The starting design is an 81-residue helical minibinder, modelled against a GNAT family N-acetyltransferase from Ruoffia.

Target sequence, possibly one domain of the protein: MSIRLATQSDFDIIMDNYRVMTEYPGQVEAGAGWVLGIYPDETMIQEAINLKQYYVFELEDKICGGMIINEAYTEGYEKVSWQIQADEGEFISIHALGVMPNARGKGIAKALVQFAQAYGNKRNYKAIRIDVYGVNRAGKKLYPATGFVLVDTIELYYEDTGLAEYLMYEYII

Starting binder sequence: RYEGYVASREVEEFAEEVEENPKSEENLQELRNLLEVMDNLVERSKKKADESEKGLARYREFVAIRERVREILELVEEIRQ

Backbone model:
Amino acid sequence: MSIRLATQSDFDIIMDNYRVMTEYPGQVEAGAGWVLGIYPDETMIQEAINLKQYYVFELEDKICGGMIINEAYTEGYEKVSWQIQADEGEFISIHALGVMPNARGKGIAKALVQFAQAYGNKRNYKAIRIDVYGVNRAGKKLYPATGFVLVDTIELYYEDTGLAEYLMYEYII
Amino acid sequence: RYEGYVASREVEEFAEEVEENPKSEENLQELRNLLEVMDNLVERSKKKADESEKGLARYREFVAIRERVREILELVEEIRQ
Repeated sequence: MSIRLATQSDFDIIMDNYRVMTEYPGQVEAGAGWVLGIYPDETMIQEAINLKQYYVFELEDKICGGMIINEAYTEGYEKVSWQIQADEGEFISIHALGVMPNARGKGIAKALVQFAQAYGNKRNYKAIRIDVYGVNRAGKKLYPATGFVLVDTIELYYEDTGLAEYLMYEYII
Repeated sequence: RYEGYVASREVEEFAEEVEENPKSEENLQELRNLLEVMDNLVERSKKKADESEKGLARYREFVAIRERVREILELVEEIRQ
């Protein structure tokens, strides 16, 4: 089994993995604009684990990537012309999806997205909606390749990236 | 990106699991962890409550969820006596 729910025993390695991702010279390749301590931070990850919202990709007993799945979204989503009507609680999002630099090129990010699609289908959500930082080259390849549609480009503010252009993707379940 | 999130239905689903197995030490620990999460969410949402109607609604929602978690924890502690 390659994807499982994180447990408390995974917390330290998950945080170390994000540190490696954000400090690695190829951080531009991950492209998310993350600043460790702002996003993702320890409180967010600990809460996601406690709430059973964090999923890890495990290969040969080593955590190589992960993501958060929940219903959270940021202010600004209401301005987007989404493909379908879905109210709060009827769609999910994927957050903090990352793959360890030494595990890239193995389809792990795609597998994580496909897991989230199956997750949403099993639970009868109508859609997955996400925002991708406009300079995130990996994200701009990943989401179309997994069936997401680019529906809008808007400006969003986050403490780590500041006011910036974000690509809004939707996957209809 | 988001600022912490718990849906009320997730807490009610957990309440059903706890009611089916109220002496589980794992469930008790998960309740305590959840209460800690809710304390943090209430505190963080409090400052946004003064800034917007959406912020106020979110704060009130988290306060209500925290009270529900406290009620479940009290019930579990009574059963375990």

The binder's N-terminal loop lies along the target. Its R1 sits against target Y39, Y158 and D160, its Y2 nestles among target M44, I68, N70, A72 and H95, and its Y5 and V6 cover target E71, A72 and L51. From the second helix, binder V37 rests on E47 and L51 of a target helix. Salt bridges join binder R9, E30, R44 and R58 to target E71, K52, E47 and E88, respectively.

All structures here are predictions, and each effect on binding comes from computation, not from experiment. Every mutant is made from the best design so far and compared with it.

The first mutant, N40L, is less likely to bind, by the model. Binder N40, in the second helix, only grazes target E47, and with leucine there the complex cannot be placed reliably. A polar side chain may suit this acidic edge better, though so faint a contact explains little. The starting design stands.

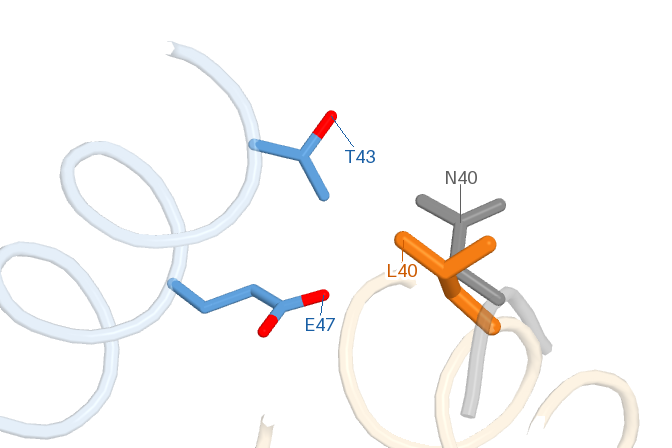
N40L beside target T43 and E47, with the old side chain in gray, the new one in orange and target residues in blue. In every panel, a dashed line is a polar contact in that particular model; some don't hold up in repeat predictions, and the text doesn't count them.

With L41F, predicted affinity rises sharply. Leucine at this second-helix position hardly reaches target E47, whereas phenylalanine lies against both E47 and L51. The larger ring probably fills space over the target helix, covering the leucine and the hydrocarbon stem of the glutamate. Binder F14 also comes to rest on target K52. This mutant becomes the best design so far.

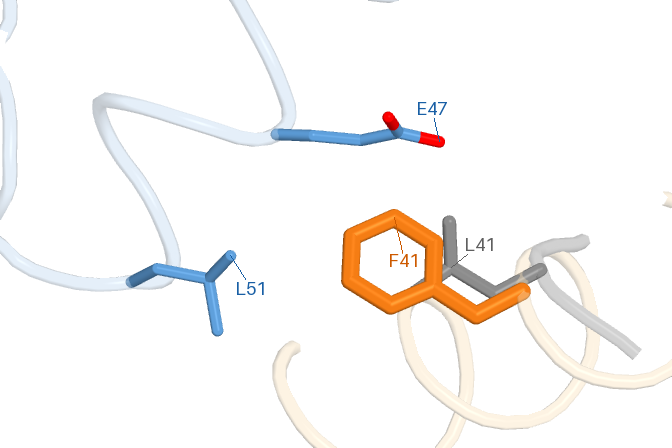
L41F with target E47 and L51.

F14A is strongly disfavored by the calculation. In the first helix, binder F14 leans on target K52, while alanine makes no lasting contact. The N-terminal loop changes too: binder R1 gains a backbone hydrogen bond to target H95 but loses its bonds to A32 and Y39, and binder Y5 loses its bond to Q53. The ring may both cover the lysine's long nonpolar stem and help seat the binder as a whole. F14 stays.

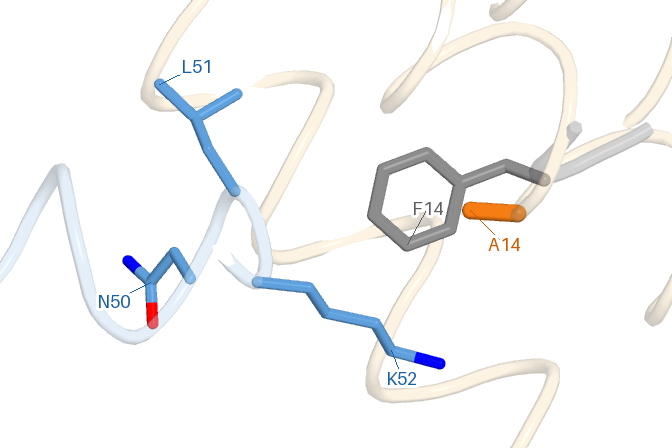
F14A near target N50, L51 and K52.

Predicted affinity falls with K54H, in the third helix. Lysine lies against target Y73, and histidine keeps that contact while also reaching E75. Elsewhere, however, binder R1 loses its backbone hydrogen bond to target Y39, and binder F14 comes off K52. Those losses may outweigh the added contact, or lysine's positive charge may simply suit this acidic region better. K54 is retained.

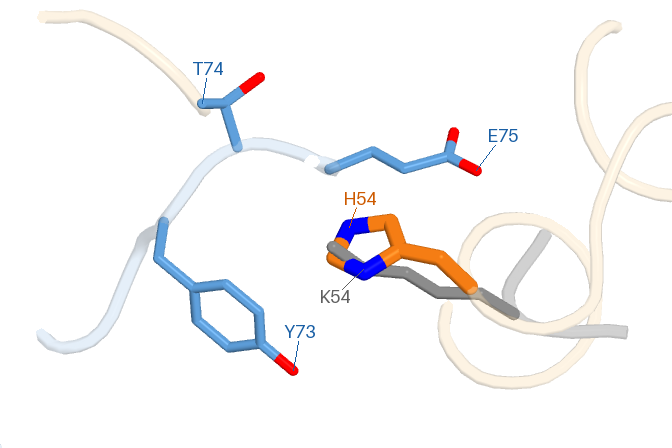
K54H alongside target Y73, T74 and E75.

R1K leaves predicted affinity about where it was. Both side chains form a salt bridge with target D160 and lie against Y39 and Y158. Lysine gives up the hydrogen bonds to target A32 and Y39, but touches Y166 and bonds through its backbone to H95 and D131. The two arrangements appear to be an even trade, and the substitution is not carried forward.

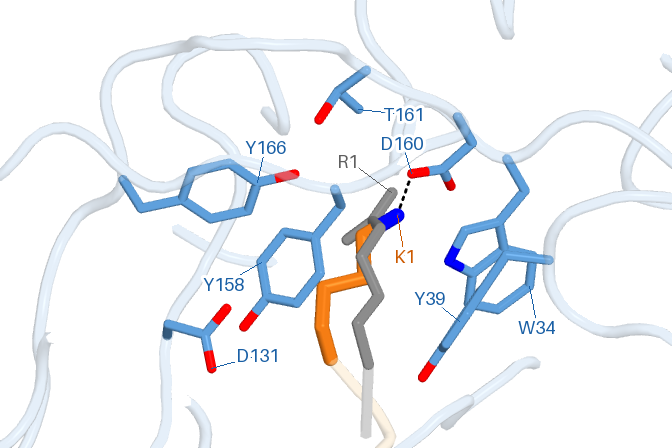
R1K among target residues including Y39, D131, Y158, D160 and Y166.

The Y2I mutant is disfavored by the calculation. Binder Y2 reaches target M44, I68, N70, A72 and H95 and hydrogen-bonds to N70. Isoleucine keeps A72 and H95 and picks up Y73, but loses the rest, and binder K54 no longer rests on Y73. A short, branched side chain apparently cannot match the reach of the ring or replace its polar hydroxyl. Tyrosine remains.

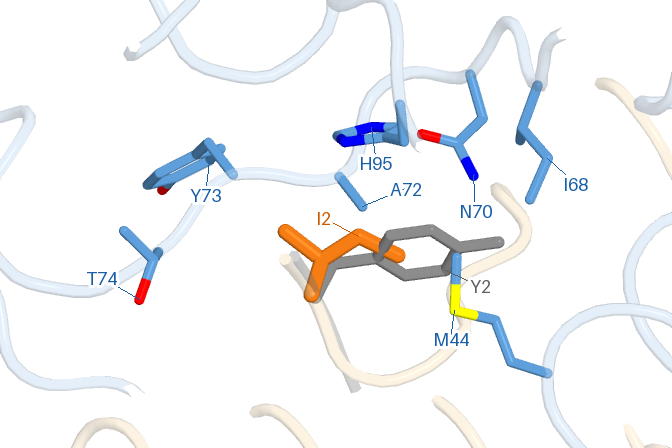
Y2I with target M44, I68, N70, A72, Y73 and H95.

A7V makes the binder much less likely to bind, by the model. Alanine in the N-terminal loop only brushes target E71. Valine presses against it more fully, and binder R1 gains a backbone hydrogen bond to target H95, so the contacts do not account for the drop. One possibility is that a branched side chain restricts the loop or crowds the glutamate. A7 is kept.

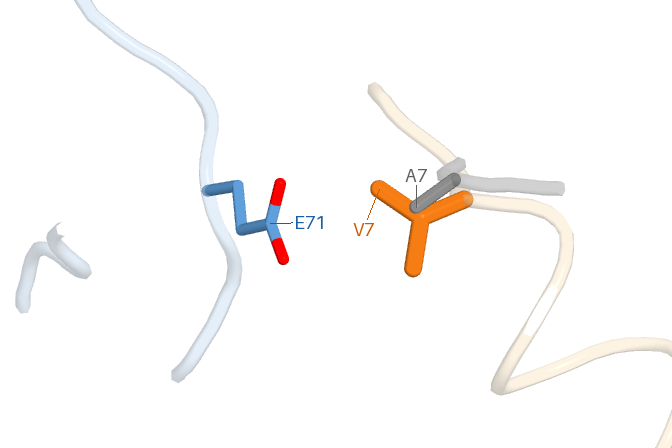
A7V next to target E71.

R1H is favored by the calculation. Histidine keeps arginine's contacts with target Y39 and Y158, including the backbone hydrogen bond to Y39. It loses the bond to target A32, and in place of a salt bridge it lies against D160 and hydrogen-bonds to it. A close approach between like charges, binder E61 and target E88, also disappears. Since lysine made no difference, a compact ring may suit this tyrosine-lined spot better than a long cation, although the distant relief could contribute. The best design so far is now R1H/L41F.

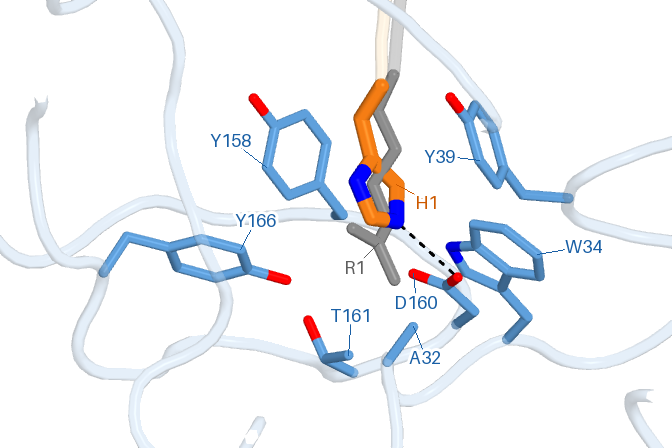
R1H among target residues including A32, Y39, Y158 and D160.

Predicted affinity drops steeply with R44Y. Binder R44, about a helical turn from F41, forms a salt bridge with target E47. Tyrosine cannot supply that charge, and the mutant has no dependable modelled position on the target. The likely lesson is that E47 needs a positive partner here, and an aromatic ring is no substitute. R44 stays.

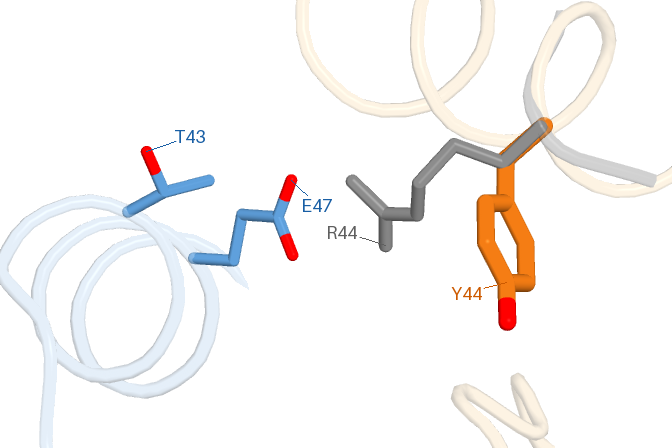
R44Y, laid onto the earlier design's pose, with target T43 and E47.

The E10N mutant is far less likely to bind, by the model. Binder E10, in the first helix, makes only glancing contact with target Q53. Asparagine skims Q53 and Y119, and binder R9 gains a contact with target Y125. These small shifts do not explain so large a loss. Asparagine is shorter, uncharged and less suited to a helix, and any of those differences could matter. Glutamate is retained.

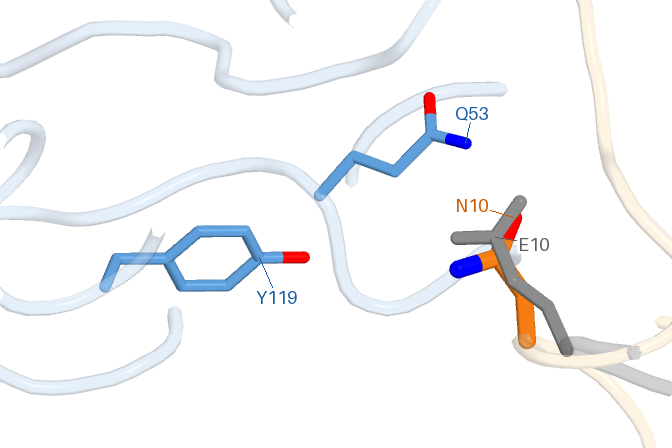
E10N near target Q53 and Y119.

With R58K, in the third helix, predicted affinity falls. Arginine and lysine both form a salt bridge with target E88, so the kind of contact is unchanged. Arginine's longer reach and broad guanidinium group may give a better geometry with the carboxylate, which would make this more than a matter of charge. The design keeps R58.

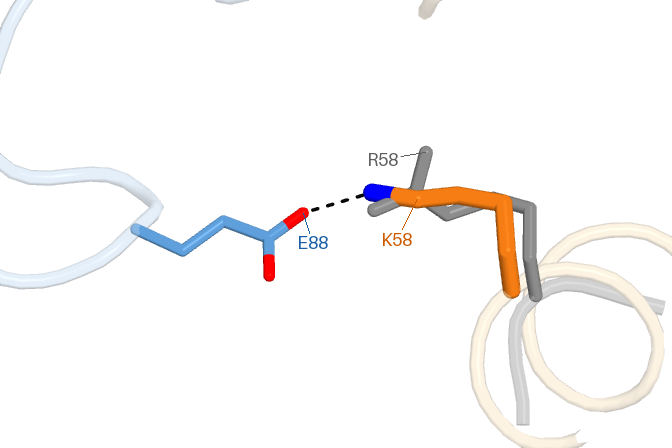
R58K facing target E88.

E10G is heavily disfavored by the calculation. Glycine removes the side chain that brushed target Q53, and no trustworthy arrangement of the complex emerges. Like asparagine, it lacks the charge and is a poor helix former. Both results fit the idea that binder E10 supports the start of the first helix, although a need for its charge or length cannot be excluded. E10 again stays.

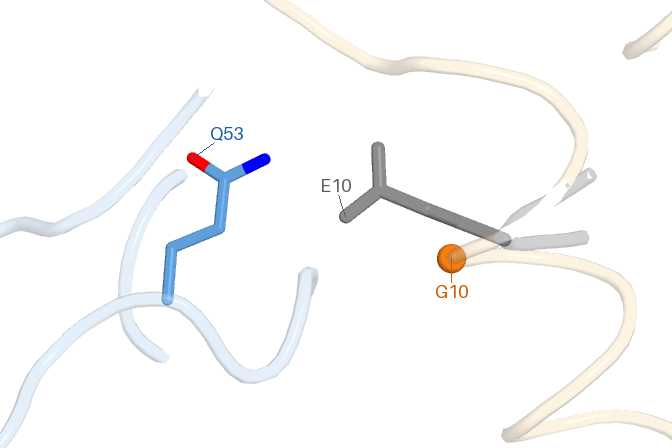
E10G beside target Q53.

For F41H, predicted affinity falls a long way. Binder F41 covers target E47 and L51, whereas the histidine mutant cannot be positioned with any certainty. Histidine is still a flat ring, but a smaller and more polar one, and it is probably a poor partner for the exposed leucine. Phenylalanine remains.

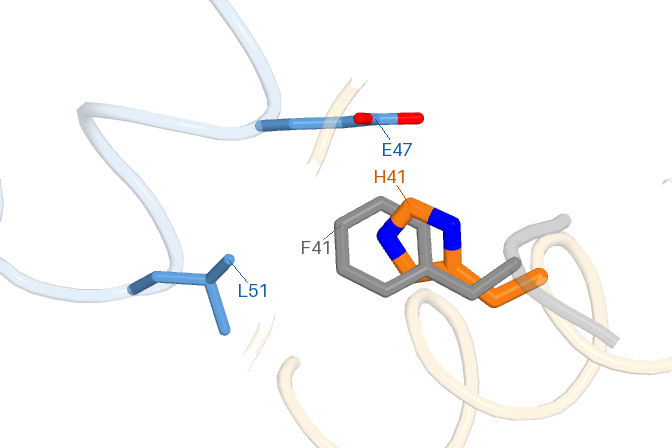
F41H with target E47 and L51.

F41E leaves the binder much less likely to bind, by the model. The ring's contacts with target E47 and L51 give way to an unresolved complex. Glutamate would put a negative charge beside E47 and offer little nonpolar surface to L51. Taken with leucine and histidine, this suggests that the position needs both bulk and hydrophobicity, so F41 is kept.

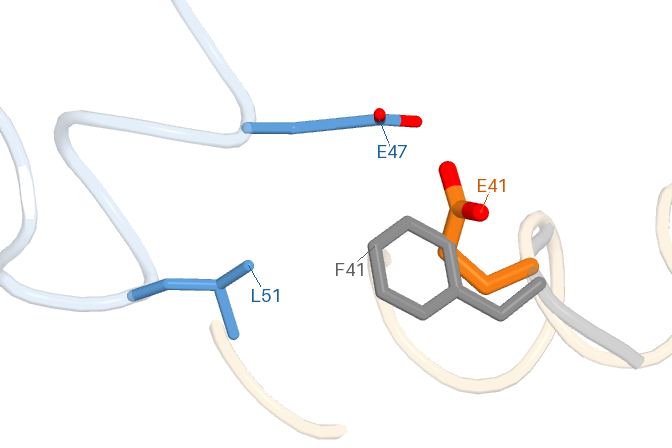
F41E, laid onto the earlier design's pose, with target E47 and L51.

With E17A, the binder is far more likely to bind, by the model. Binder E17, in the first helix, forms a salt bridge with target K52, while alanine has no persistent contact. Elsewhere, binder Y2 gains contact with target Y39 and recovers the hydrogen bond to N70 seen in the starting design, and binder E10 now hydrogen-bonds to Q53. Binder H1 loses its backbone bond to Y39 and its hold on D160.

The lost salt bridge may be dispensable because binder E30 also pairs with K52. Alanine could also steady the helix and let the binder settle differently, though the contacts do not establish a cause. R1H/E17A/L41F becomes the best design so far.

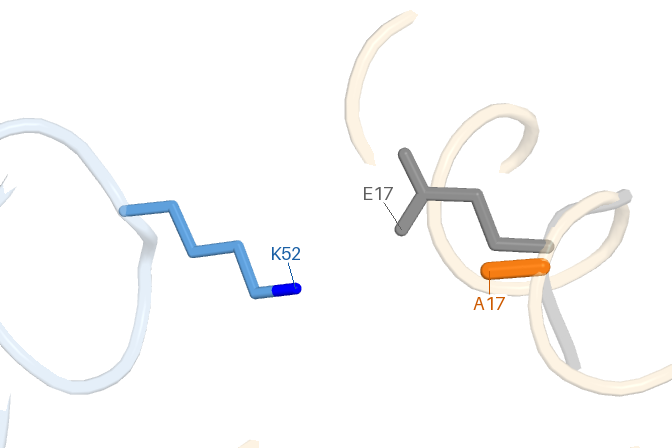
E17A near target K52.

Y5Q is disfavored by the calculation. Glutamine preserves this loop residue's backbone hydrogen bond to target Q53 and still lies against E71 and A72. With the same partners, the cause is not evident, but a broad, rigid ring may cover that surface better than a flexible amide. Y5 is retained.

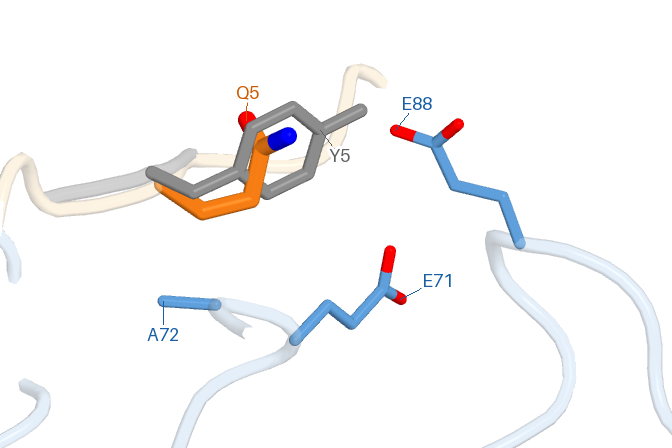
Y5Q with target E71, A72 and E88.

Predicted affinity falls sharply with V6T. Binder V6 sits against target L51, and the threonine mutant finds no convincing placement. The side chains are nearly the same size, with a hydroxyl replacing a methyl group, so polarity is the likely problem: the hydroxyl would face a leucine that cannot hydrogen-bond to it. Valine stays.

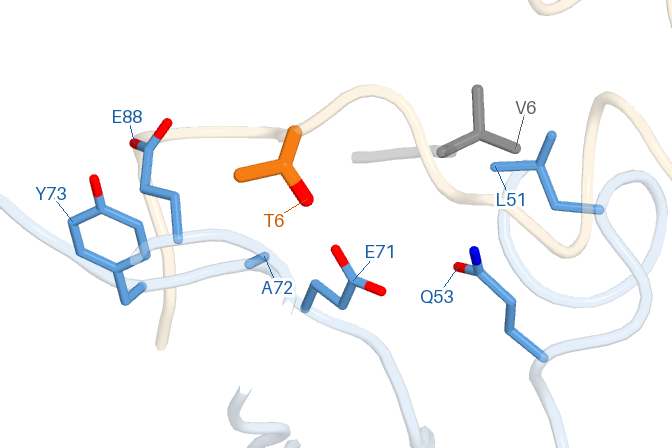
V6T, laid onto the earlier design's pose, with target L51, Q53 and neighboring residues.

The best design overall is R1H/E17A/L41F. Its predicted affinity is far above that of the starting design, and its interface is modelled with confidence.

Final binder sequence: HYEGYVASREVEEFAEAVEENPKSEENLQELRNLLEVMDNFVERSKKKADESEKGLARYREFVAIRERVREILELVEEIRQ

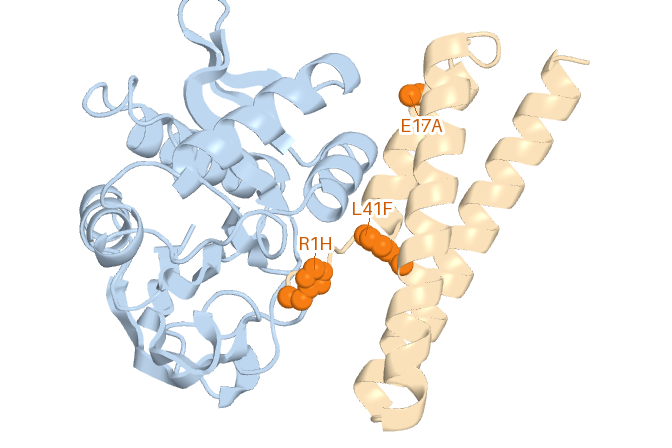
The final complex, with the target in pale blue, the binder in pale orange and the side chains that differ from the start as orange spheres.

On this target, the predictions favor nonpolar cover around L51, supplied by binder V6, F14, V37 and F41. Position 41 does best with a large hydrophobic ring, position 14 with phenylalanine reaching over target K52, and position 6 with valine. In the N-terminal loop, they favor Y2, lying against target Y39, M44 and H95 and hydrogen-bonding to N70, and Y5 over target E71 and A72. Histidine is preferred at position 1, although it is not a firm contact in the final model.

Around these contacts, the predictions favor arginine at binder positions 44 and 58, facing target E47 and E88, lysine at 54 against target Y73, and glutamate at 10 near target Q53. The salt bridges from binder R9 to target E71 and from binder E30 to target K52 are present in the final model but were not tested by substitution. Alanine does better at position 17 than another acidic partner for K52.

The substitutions to avoid, by the model, are polar or acidic groups against target L51, smaller replacements for the rings at binder positions 2, 5 and 14, and poor helix formers at 10. Extra hydrophobic bulk is also disfavored where it was tried at 7, 40 and 44, beside the target's acidic E71 and E47.